# Side-chain requirements for an antibody Fv against a Streptomyces response regulator

The site posed a problem of mixed chemistry: acidic and basic side chains lay among leucines on helical surfaces, beside a loop with exposed backbone. A binder had to accommodate both charges while covering the nonpolar surface between them. The target was a response regulator from an unclassified Streptomyces, possibly one domain of the full protein. All structures and outcomes were computed by structure prediction, and none was confirmed experimentally.

Target sequence: MNTSPADSCSILIVDDMEENLIAFEAVLGPLHQHLVHARSGEQALKAMLRQEFAVVLLDVRMPGMDGFETAANIKRLDQTKDVPVILVTGTEPGADYTYRGYAIGAADFITKPIDPWVLRTKVNVFLDLYRKNRQLATRGQPSDADRLAEITEQLAQIELLLRNKPEAETAHLADRIAEVERAVGTLLPGRTGHYSA

Starting Fv: VH: EVQLVESGGGLVKPGGSLKLSCAASGFTFTEYWMSWVRQTPEKRLEWVAMINYDGSNKYYPDSVKGRFTISRDNAKNTLYLQMSSLRSEDTAMYYCARVEVLKSFDYWGQGTLVTVSA VL: DIQMTQSPASQSASLGESVTITCLASQTIDMDLAWYQQKPGKSPQLLIYAADFLADGVPSRFSGSGSGTKFSFKISSLQAEDFVSYYCQQNDDYPLTFGGGTKLEIK

This is the structural model for those sequences.
């Protein structure tokens, strides 16, 4: 159950209001990860250039550069575009917000008021994926077939855990994991890098 | 390829007005902030104006505030700078520049020369 | 306003040498600094953003460093095309401001 220091991840929380940042810390504190705050989209982008994050929680309503613009900018930079973004909205996502968020490349949404269990569940999926990616990048020399088989097994276990939860929002994340499983089927050793296309 | 082509420069008397245009191509214009930057005869670079992607926010240094207006027409992929109450110190090469997400200028046009003299 | 003091104003060097150009900010600008190259008769071109990230297509002989108030720009193994002008620019706070420039001349 315990996380080792080598398994600790960083989570970026972006919100212009201090009380919202404090609320996120209270909800996410039990995950025992490094929580980093940014008070603006610009501060968020600067932080992401300087350290890796497993996931970004990004408030949509912010002055100046709002959350949609910030998410779009994250996806434009080669250094940050692969970091998953969860958009935090003050209204239930409608078809227009969903289309806009996914067209920009957001990984998910959460609406205020924040359900702590929903938020922790969504964040945990991305923490587990981040840890699996780091584990694969630092492992020695298992054969390509062994690495692919191990990745596929781990993704299948995460998908099962998500589908067995009673929360409707975790079904969306399980579908995302299934997409990653299919993508992994096309990965061969030596194709693990990030690149712009 | 990204292209920015300025036009509308020329000779104008002090107190006069001039409108610069910048035609943009090779990128999705509505995804970027845009800026005007000028270079004086002494080769100093001076930021002049900046506008966000939909024109809702505009930024100016005090030296031009109230005299210059930046605008954009996203249907025409065109950036504008309306200059009024021109002074001799406004004489410069005016560049259109694309603003990357961290407020540096990653693409510049060729410039259009504005000369303000009696 | 944040004043950027760029030095030297001009620098002579030989092919294959290394040079360093410095910008000092009048207050902390964290890492919000860019470096530009300007060839005679041309517009500036971005070389470095966020103090030390190379822009696309920029050769690795160019590098940037620093944070806070003191920033350095280095060219290793000078090539003939490098003997042109260079400018720093802070983008931490409005108004955005540039250094006075450095002209690099072949000796």
């Amino acid at each position: 159950m315990n996380t080792s220091p080598a398994d600790s991840c960083s989570i970026l929380i972006v919100d212009d209001m201090e009380e919202n940042l404090i609320a996120f810390e209270a909800v996410l504190g039990p995950l025992h990860q490094h929580l980093v705050h940014a008070r603006s989209g610009e501060q968020a982008l600067k932080a992401m250039l300087r350290q890796e994050f497993a996931v970004v929680l990004l408030d949509v309503r912010m002055p100046g550069m709002d959350g949609f613009e910030t998410a779009a900018n994250i996806k434009r930079l080669d250094q940050t575009k692969d970091v998953p973004v969860i958009l935090v909205t003050g209204t239930e996502p409608g078809a227009d917000y969903t289309y806009r968020g996914y067209a920009i490349g957001a990984a998910d949404f959460i609406t205020k008021p924040i359900d702590p269990w929903v938020l922790r569940t969504k964040v945990n999926v991305f923490l587990d994926l981040y840890r699996k990616n780091r584990q694969l990048a630092t492992r020695g020399q298992p054969s390509d077939a062994d690495r692919l088989a191990e990745i596929t097994e781990q993704l299948a276990q995460i998908e099962l855990l998500l589908r067995n939860k009673p929360e409707a929002e975790t079904a969306h994340l399980a579908d995302r994991i299934a997409e990653v499983e299919r993508a992994v089927g096309t990965l061969l050793p030596g194709r693990t890098g990030h690149y712009s296309a | 390829e990204v292209q920015l082509v300025e036009s509308g420069g020329g000779l104008v008397k002090p107190g006069g007005s001039l409108k610069l245009s910048c035609a943009a191509s090779g990128f999705t214009f509505t995804e970027y902030w845009m800026s005007w930057v000028r270079q004086t005869p002494e080769k100093r670079l001076e930021w002049v104006a900046m506008i966000n992607y939909d024109g809702s926010n505009k930024y100016y240094p005090d030296s031009v505030k109230g005299r210059f207006t930046i605008s954009r027409d996203n249907a025409k992929n065109t950036l504008y700078l309306q200059m009024s109450s021109l002074r001799s110190e406004d004489t410069a090469m005016y560049y259109c520049a694309r603003v990357e997400v961290l407020k540096s200028f990653d693409y510049w046009g060729q410039g259009t020369l504005v000369t303000v003299s009696a | 306003d944040i004043q950027m003091t760029q030095s030297p104003a001009s620098q002579s060097a030989s092919l294959g040498e290394s040079v360093t150009i410095t910008c000092l900010a009048s207050q902390t600008i964290d890492m919000d600094l860019a470096w530009y190259q300007q060839k005679p008769g041309k517009s500036p071109q971005l070389l470095i953003y966020a103090a030390d990230f190379l822009a696309d297509g920029v050769p690795s002989r160019f590098s940037g460093s620093g944070s806070g108030t003191k920033f350095s720009f280095k060219i290793s193994s000078l090539q003939a095309e490098d003997f042109v002008s260079y400018y720093c620019q802070q983008n931490d706070d409005y108004p955005l401001t540039f250094g006075g420039g450095t002209k690099l001349e072949i000796k």

Residues were numbered sequentially along each chain, without an antibody numbering scheme. In the starting model, the heavy chain met target Glu42, Glu69 and Arg76, the light chain met Lys46 and Arg50, and both touched Leu49. Each mutant was compared with its parent, the best design up to that point.

## 1. Heavy-chain position 53

Taken alone, arginine in place of heavy-chain Tyr53, in CDR-H2, gave a mutant predicted to bind more tightly than the parent. Tyrosine had rested against target Glu69; arginine kept that contact and added a salt bridge. The charge pairing probably outweighed both the nearness of target Arg100 and the loss of a salt bridge from heavy-chain Glu31 to target Arg76. This mutant became the parent.

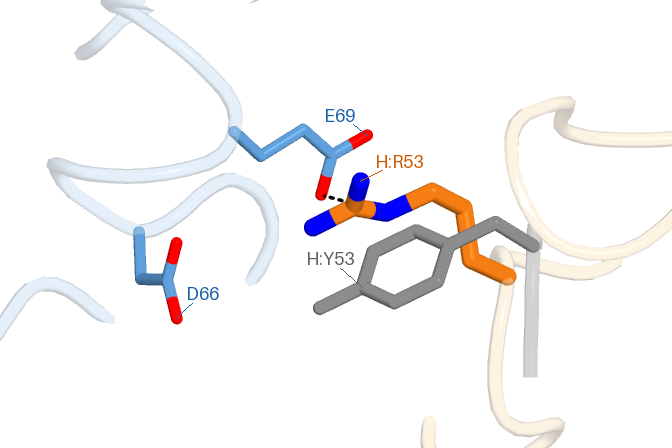
Arginine in place of heavy-chain Tyr53 near target Asp66 and Glu69, with the old side chain gray, the new one orange and target residues blue. Only one of the repeated predictions is pictured each time, with dashes for its possible hydrogen bonds; the discussion ignores those that don't recur across predictions.

## 2. Heavy-chain positions 32 and 103

Serine in place of heavy-chain Tyr32 (CDR-H1), with arginine in place of heavy-chain Lys103 (CDR-H3), seemed to help predicted binding. Serine gave up the tyrosine's contact with target Arg76, while arginine preserved the salt bridge to target Glu42. Elsewhere, heavy-chain Trp33 reached target Met65, and heavy-chain Asn52 and Asn57 formed hydrogen bonds to the target Gly64 backbone, as contacts with target Leu77 and Gln79 lapsed. Better engagement of the loop may have explained the gain, though neither substitution could be credited alone. Both were carried forward.

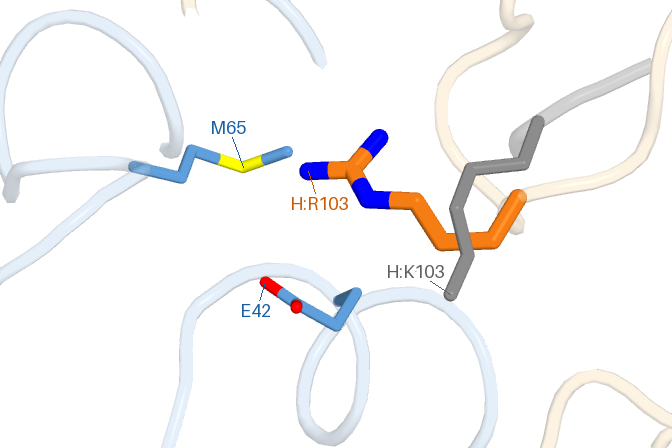
Arginine in place of heavy-chain Lys103, with target Glu42 and Met65.

## 3. Heavy-chain position 52 and light-chain position 49

Tyrosine in place of heavy-chain Asn52 (CDR-H2), with alanine in place of light-chain Tyr49 (framework), appeared to leave computed affinity much lower. The new tyrosine lay against target Gly64 without the asparagine's hydrogen bond, and heavy-chain Asn57 lost its bond too. Light-chain Tyr49 had only grazed target Gln79, so disruption at the loop was the likelier, though unproven, cause. The parent was retained.

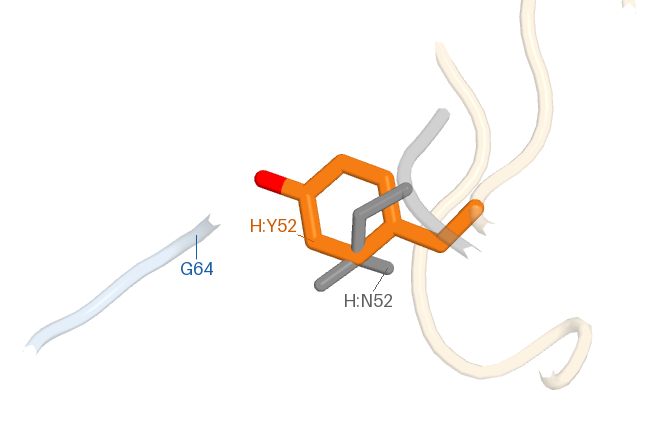
Tyrosine in place of heavy-chain Asn52, with target Gly64.

## 4. Heavy-chain position 52

With leucine in place of heavy-chain Asn52, the modelled interaction suffered severely. The mutant could not be placed reliably on the target. Leucine resembles asparagine in size but has no side-chain hydrogen-bond donor for the target Gly64 backbone. Together with the tyrosine mutant, this suggested a need for a compact polar group, and asparagine was kept.

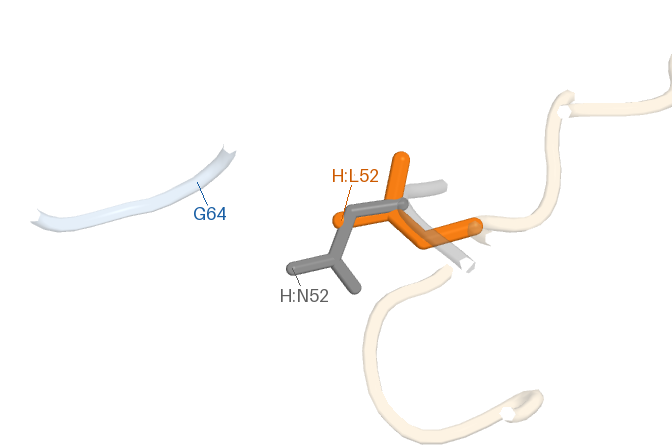
Leucine in place of heavy-chain Asn52, with target Gly64.

## 5. Heavy-chain position 53 and light-chain position 92

The mutant with aspartate in place of heavy-chain Arg53 and glycine in place of light-chain Asp92 (CDR-L3) was expected to bind far less tightly than the parent. No dependable binding geometry emerged. Aspartate would have replaced the salt bridge to target Glu69 with repulsion, a plausible cause given that light-chain Asp92 had only brushed target Lys46. A contribution from glycine could not be excluded, and neither substitution was kept.

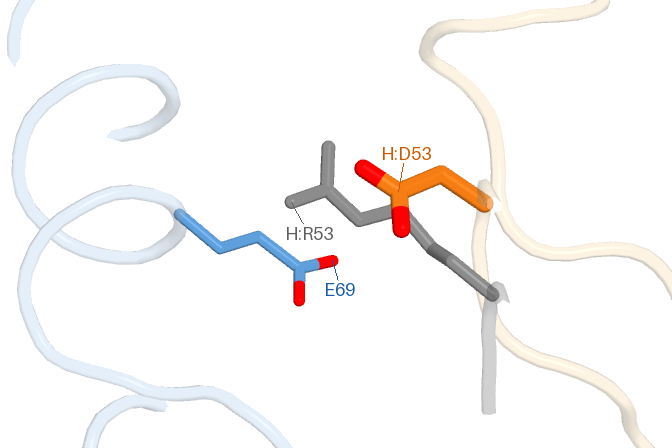
Aspartate in place of heavy-chain Arg53, with target Glu69.

## 6. Heavy-chain positions 101 and 103

Histidine in place of heavy-chain Val101 and asparagine in place of heavy-chain Arg103, both in CDR-H3, seemed to hurt predicted binding greatly. Valine had fitted against target Leu45 and Asn73, whereas histidine only skimmed Leu77. The short, neutral asparagine lost hold of target Glu42. The Fv shifted, trading its bonds to target Gly64 for contacts with Glu69 and Arg76, which apparently did not compensate. The parent stood.

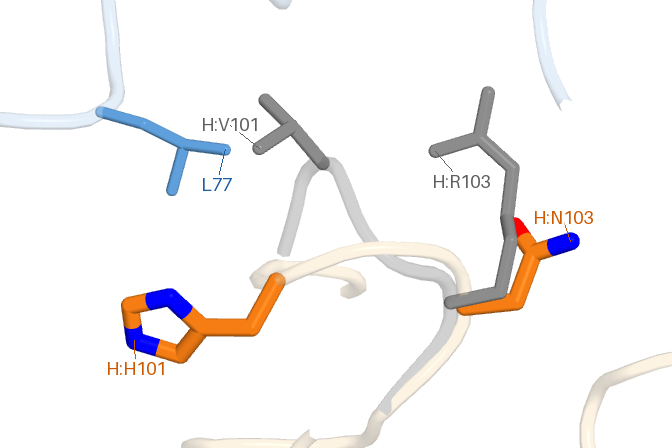
Histidine in place of heavy-chain Val101 and asparagine in place of heavy-chain Arg103, with target Leu77 and the old binder laid onto the new pose.

## 7. Heavy-chain position 33

Glutamine in place of heavy-chain Trp33, in CDR-H1, appeared to leave predicted affinity far lower. The indole had covered target Gly64 and Met65 while hydrogen-bonding to Glu69; without it, the Fv's placement became uncertain. Glutamine can also donate a hydrogen bond, so the broad, rigid ring was probably the missing feature. Tryptophan was retained.

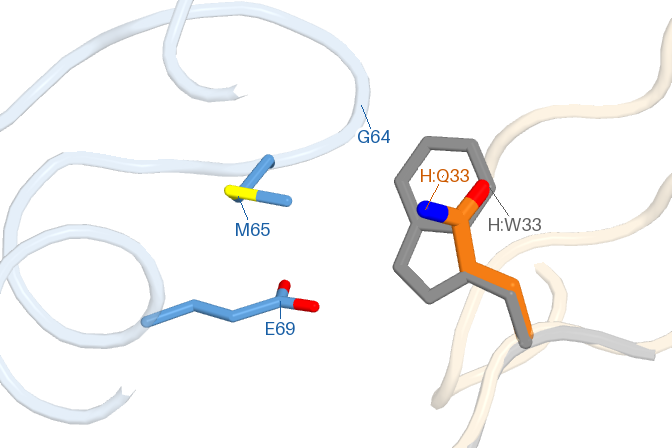
Glutamine in place of heavy-chain Trp33, laid onto the parent's pose, with target Gly64, Met65 and Glu69.

## 8. Heavy-chain position 102 and light-chain position 31

With tyrosine in place of both heavy-chain Leu102 (CDR-H3) and light-chain Met31 (CDR-L1), the modelled interaction benefited. The partners were unchanged: target Leu45, Lys46 and Leu49 for the former, and Arg50 for the latter. The contacts therefore did not explain the gain, although aromatic rings can suit both leucines and long basic side chains. The pair was adopted into the parent, its separate contributions unresolved.

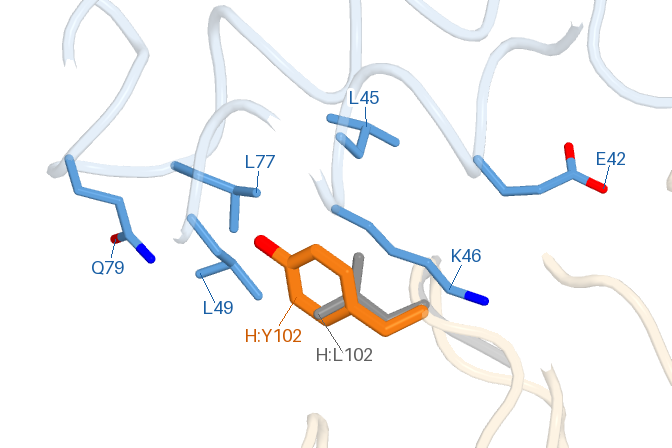
Tyrosine in place of heavy-chain Leu102, with target Glu42, Leu45, Lys46, Leu49, Leu77 and Gln79.

## 9. Light-chain position 91

On its own, tyrosine in place of light-chain Asn91, in CDR-L3, gave a mutant predicted to bind less tightly than the parent. The backbone hydrogen bond to target Lys46 survived, but the side-chain bond gave way to simple packing. Heavy-chain Asn52 also lost its bond to target Gly64, suggesting that the bulkier residue disturbed the wider fit. The substitution was discarded.

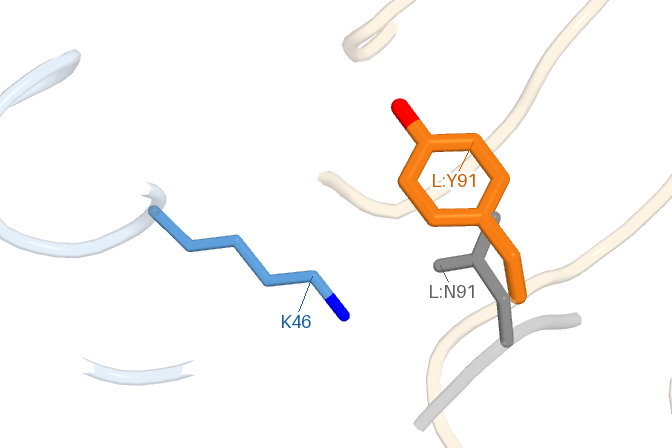
Tyrosine in place of light-chain Asn91, with target Lys46.

## 10. Heavy-chain position 103 and light-chain position 50

Tryptophan in place of heavy-chain Arg103, with tyrosine in place of light-chain Ala50 (CDR-L2), seemed to hurt computed binding badly. Arginine, by then touching target Glu42 without a steady salt bridge, gave way to a ring that also reached Met65. Tyrosine kept the alanine's backbone bond to target Arg50, bonded to the Lys46 backbone and lay against Lys46, Leu49 and Arg50. These added contacts did not explain the decline, though the separation of heavy-chain Val101 from target Leu45 hinted at crowding. The parent was unchanged.

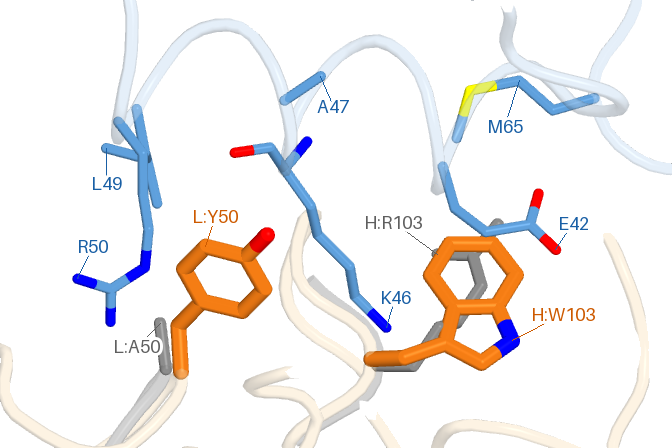
Tyrosine in place of light-chain Ala50 and tryptophan in place of heavy-chain Arg103, with target Glu42, Lys46, Ala47, Leu49, Arg50 and Met65.

## 11. Light-chain positions 31 and 32

Glycine in place of both light-chain Tyr31 and Asp32, in CDR-L1, appeared to leave predicted affinity lower. The packing against target Arg50 and the salt bridge to Lys46 dwindled to marginal contacts, and heavy-chain Asn52 again released target Gly64. Leaving the basic residues less well partnered probably accounted for the decline. Both side chains were retained.

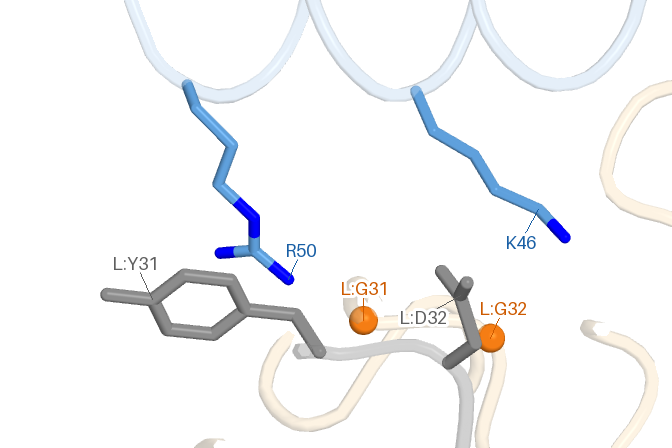
Glycine in place of light-chain Tyr31 and Asp32, with target Lys46 and Arg50.

## 12. Heavy-chain position 102 and light-chain position 53

With asparagine in place of heavy-chain Tyr102 and proline in place of light-chain Phe53 (CDR-L2), the modelled interaction suffered heavily. No trustworthy complex was obtained. Both rings had covered target Leu49, and the tyrosine had also spanned Leu45 and Lys46. Loss of this nonpolar cover was a likely cause, although proline might also have distorted its loop. Neither substitution was carried forward.

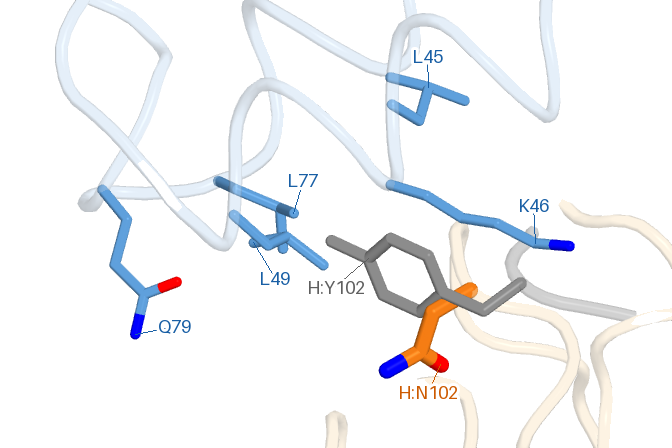
Asparagine in place of heavy-chain Tyr102, with target Leu45, Lys46, Leu49, Leu77 and Gln79.

## 13. Heavy-chain position 103 and light-chain position 91

The mutant with tyrosine in place of heavy-chain Arg103 and glutamate in place of light-chain Asn91 was expected to bind much less tightly than the parent. Tyrosine kept the contact with target Glu42 and added a hydrogen bond, while glutamate turned the side-chain bond to target Lys46 into a salt bridge. These favorable-looking contacts left the result unexplained, although the bond from heavy-chain Asn52 to target Gly64 disappeared. The parent stood.

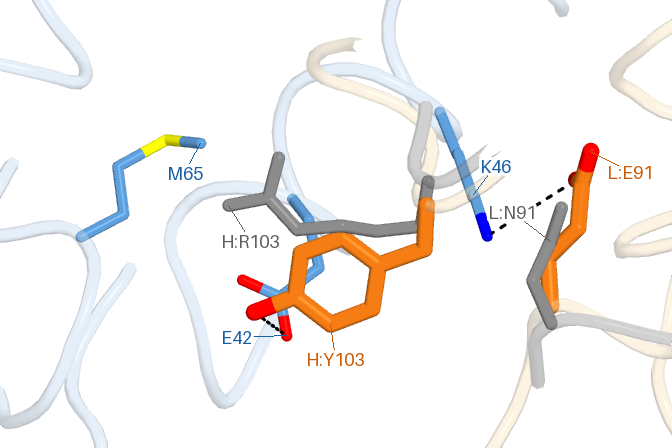
Tyrosine in place of heavy-chain Arg103 and glutamate in place of light-chain Asn91, with target Glu42, Lys46 and Met65.

## 14. Heavy-chain position 103 and light-chain position 31

Leucine in place of heavy-chain Arg103, with glycine in place of light-chain Tyr31, seemed to hurt predicted binding. Leucine still touched target Glu42 but offered no complementary charge, and glycine exchanged ring packing against target Arg50 for a backbone hydrogen bond. Either change could have been responsible, and neither was kept.

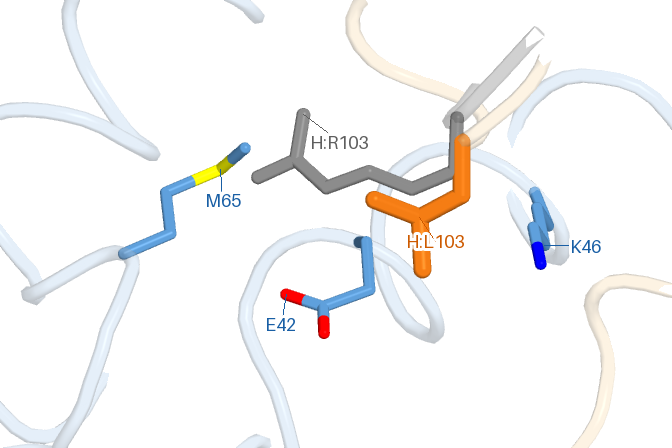
Leucine in place of heavy-chain Arg103, with target Glu42, Lys46 and Met65.

## The resulting design and the preferences of the site

The best design was mutant 8, which differed from the start by heavy-chain Ser32, Arg53, Tyr102 and Arg103 and light-chain Tyr31. It was predicted to bind far better than the starting Fv, through a confidently modelled interface.

Final Fv: VH: EVQLVESGGGLVKPGGSLKLSCAASGFTFTESWMSWVRQTPEKRLEWVAMINRDGSNKYYPDSVKGRFTISRDNAKNTLYLQMSSLRSEDTAMYYCARVEVYRSFDYWGQGTLVTVSA VL: DIQMTQSPASQSASLGESVTITCLASQTIDYDLAWYQQKPGKSPQLLIYAADFLADGVPSRFSGSGSGTKFSFKISSLQAEDFVSYYCQQNDDYPLTFGGGTKLEIK

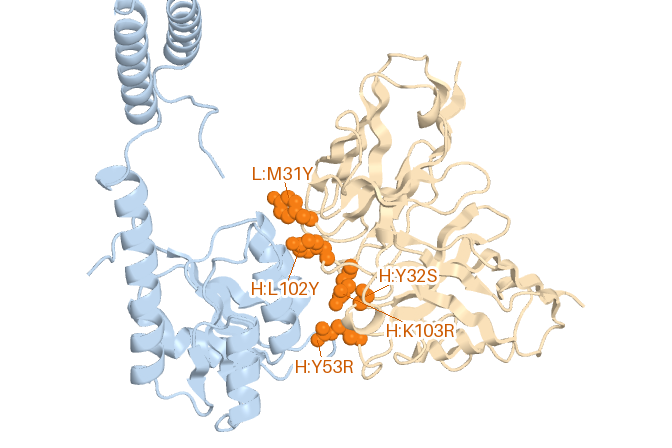
The whole final complex, with the target pale blue, the binder pale orange and side chains that differ from the start shown as orange spheres.

Around target Gly64, Met65 and Glu69, the predictions favored a broad indole at heavy-chain position 33, a compact polar amide at 52 and a positive charge at 53, each supported by a single substitution. Heavy-chain Asn57 also bonded to the loop backbone but was never varied.

Along the helix from target Glu42 to Arg50, the predictions favored a neutral amide at light-chain position 91 beside Lys46. Paired substitutions suggested, less firmly, valine at heavy-chain 101, rings at heavy-chain 102 and light-chain 53 over the leucines, and arginine at heavy-chain 103 near Glu42. They likewise pointed to an aromatic residue at light-chain 31 against Arg50, an acid at light-chain 32 against Lys46 and a small residue at light-chain 50.

The predictions disfavored placing an acid opposite target Glu69, stripping away aromatic cover and losing the hydrogen bonds to the Gly64 backbone. They also argued against added bulk at heavy-chain 52 or light-chain 50 and 91, even where it brought new contacts.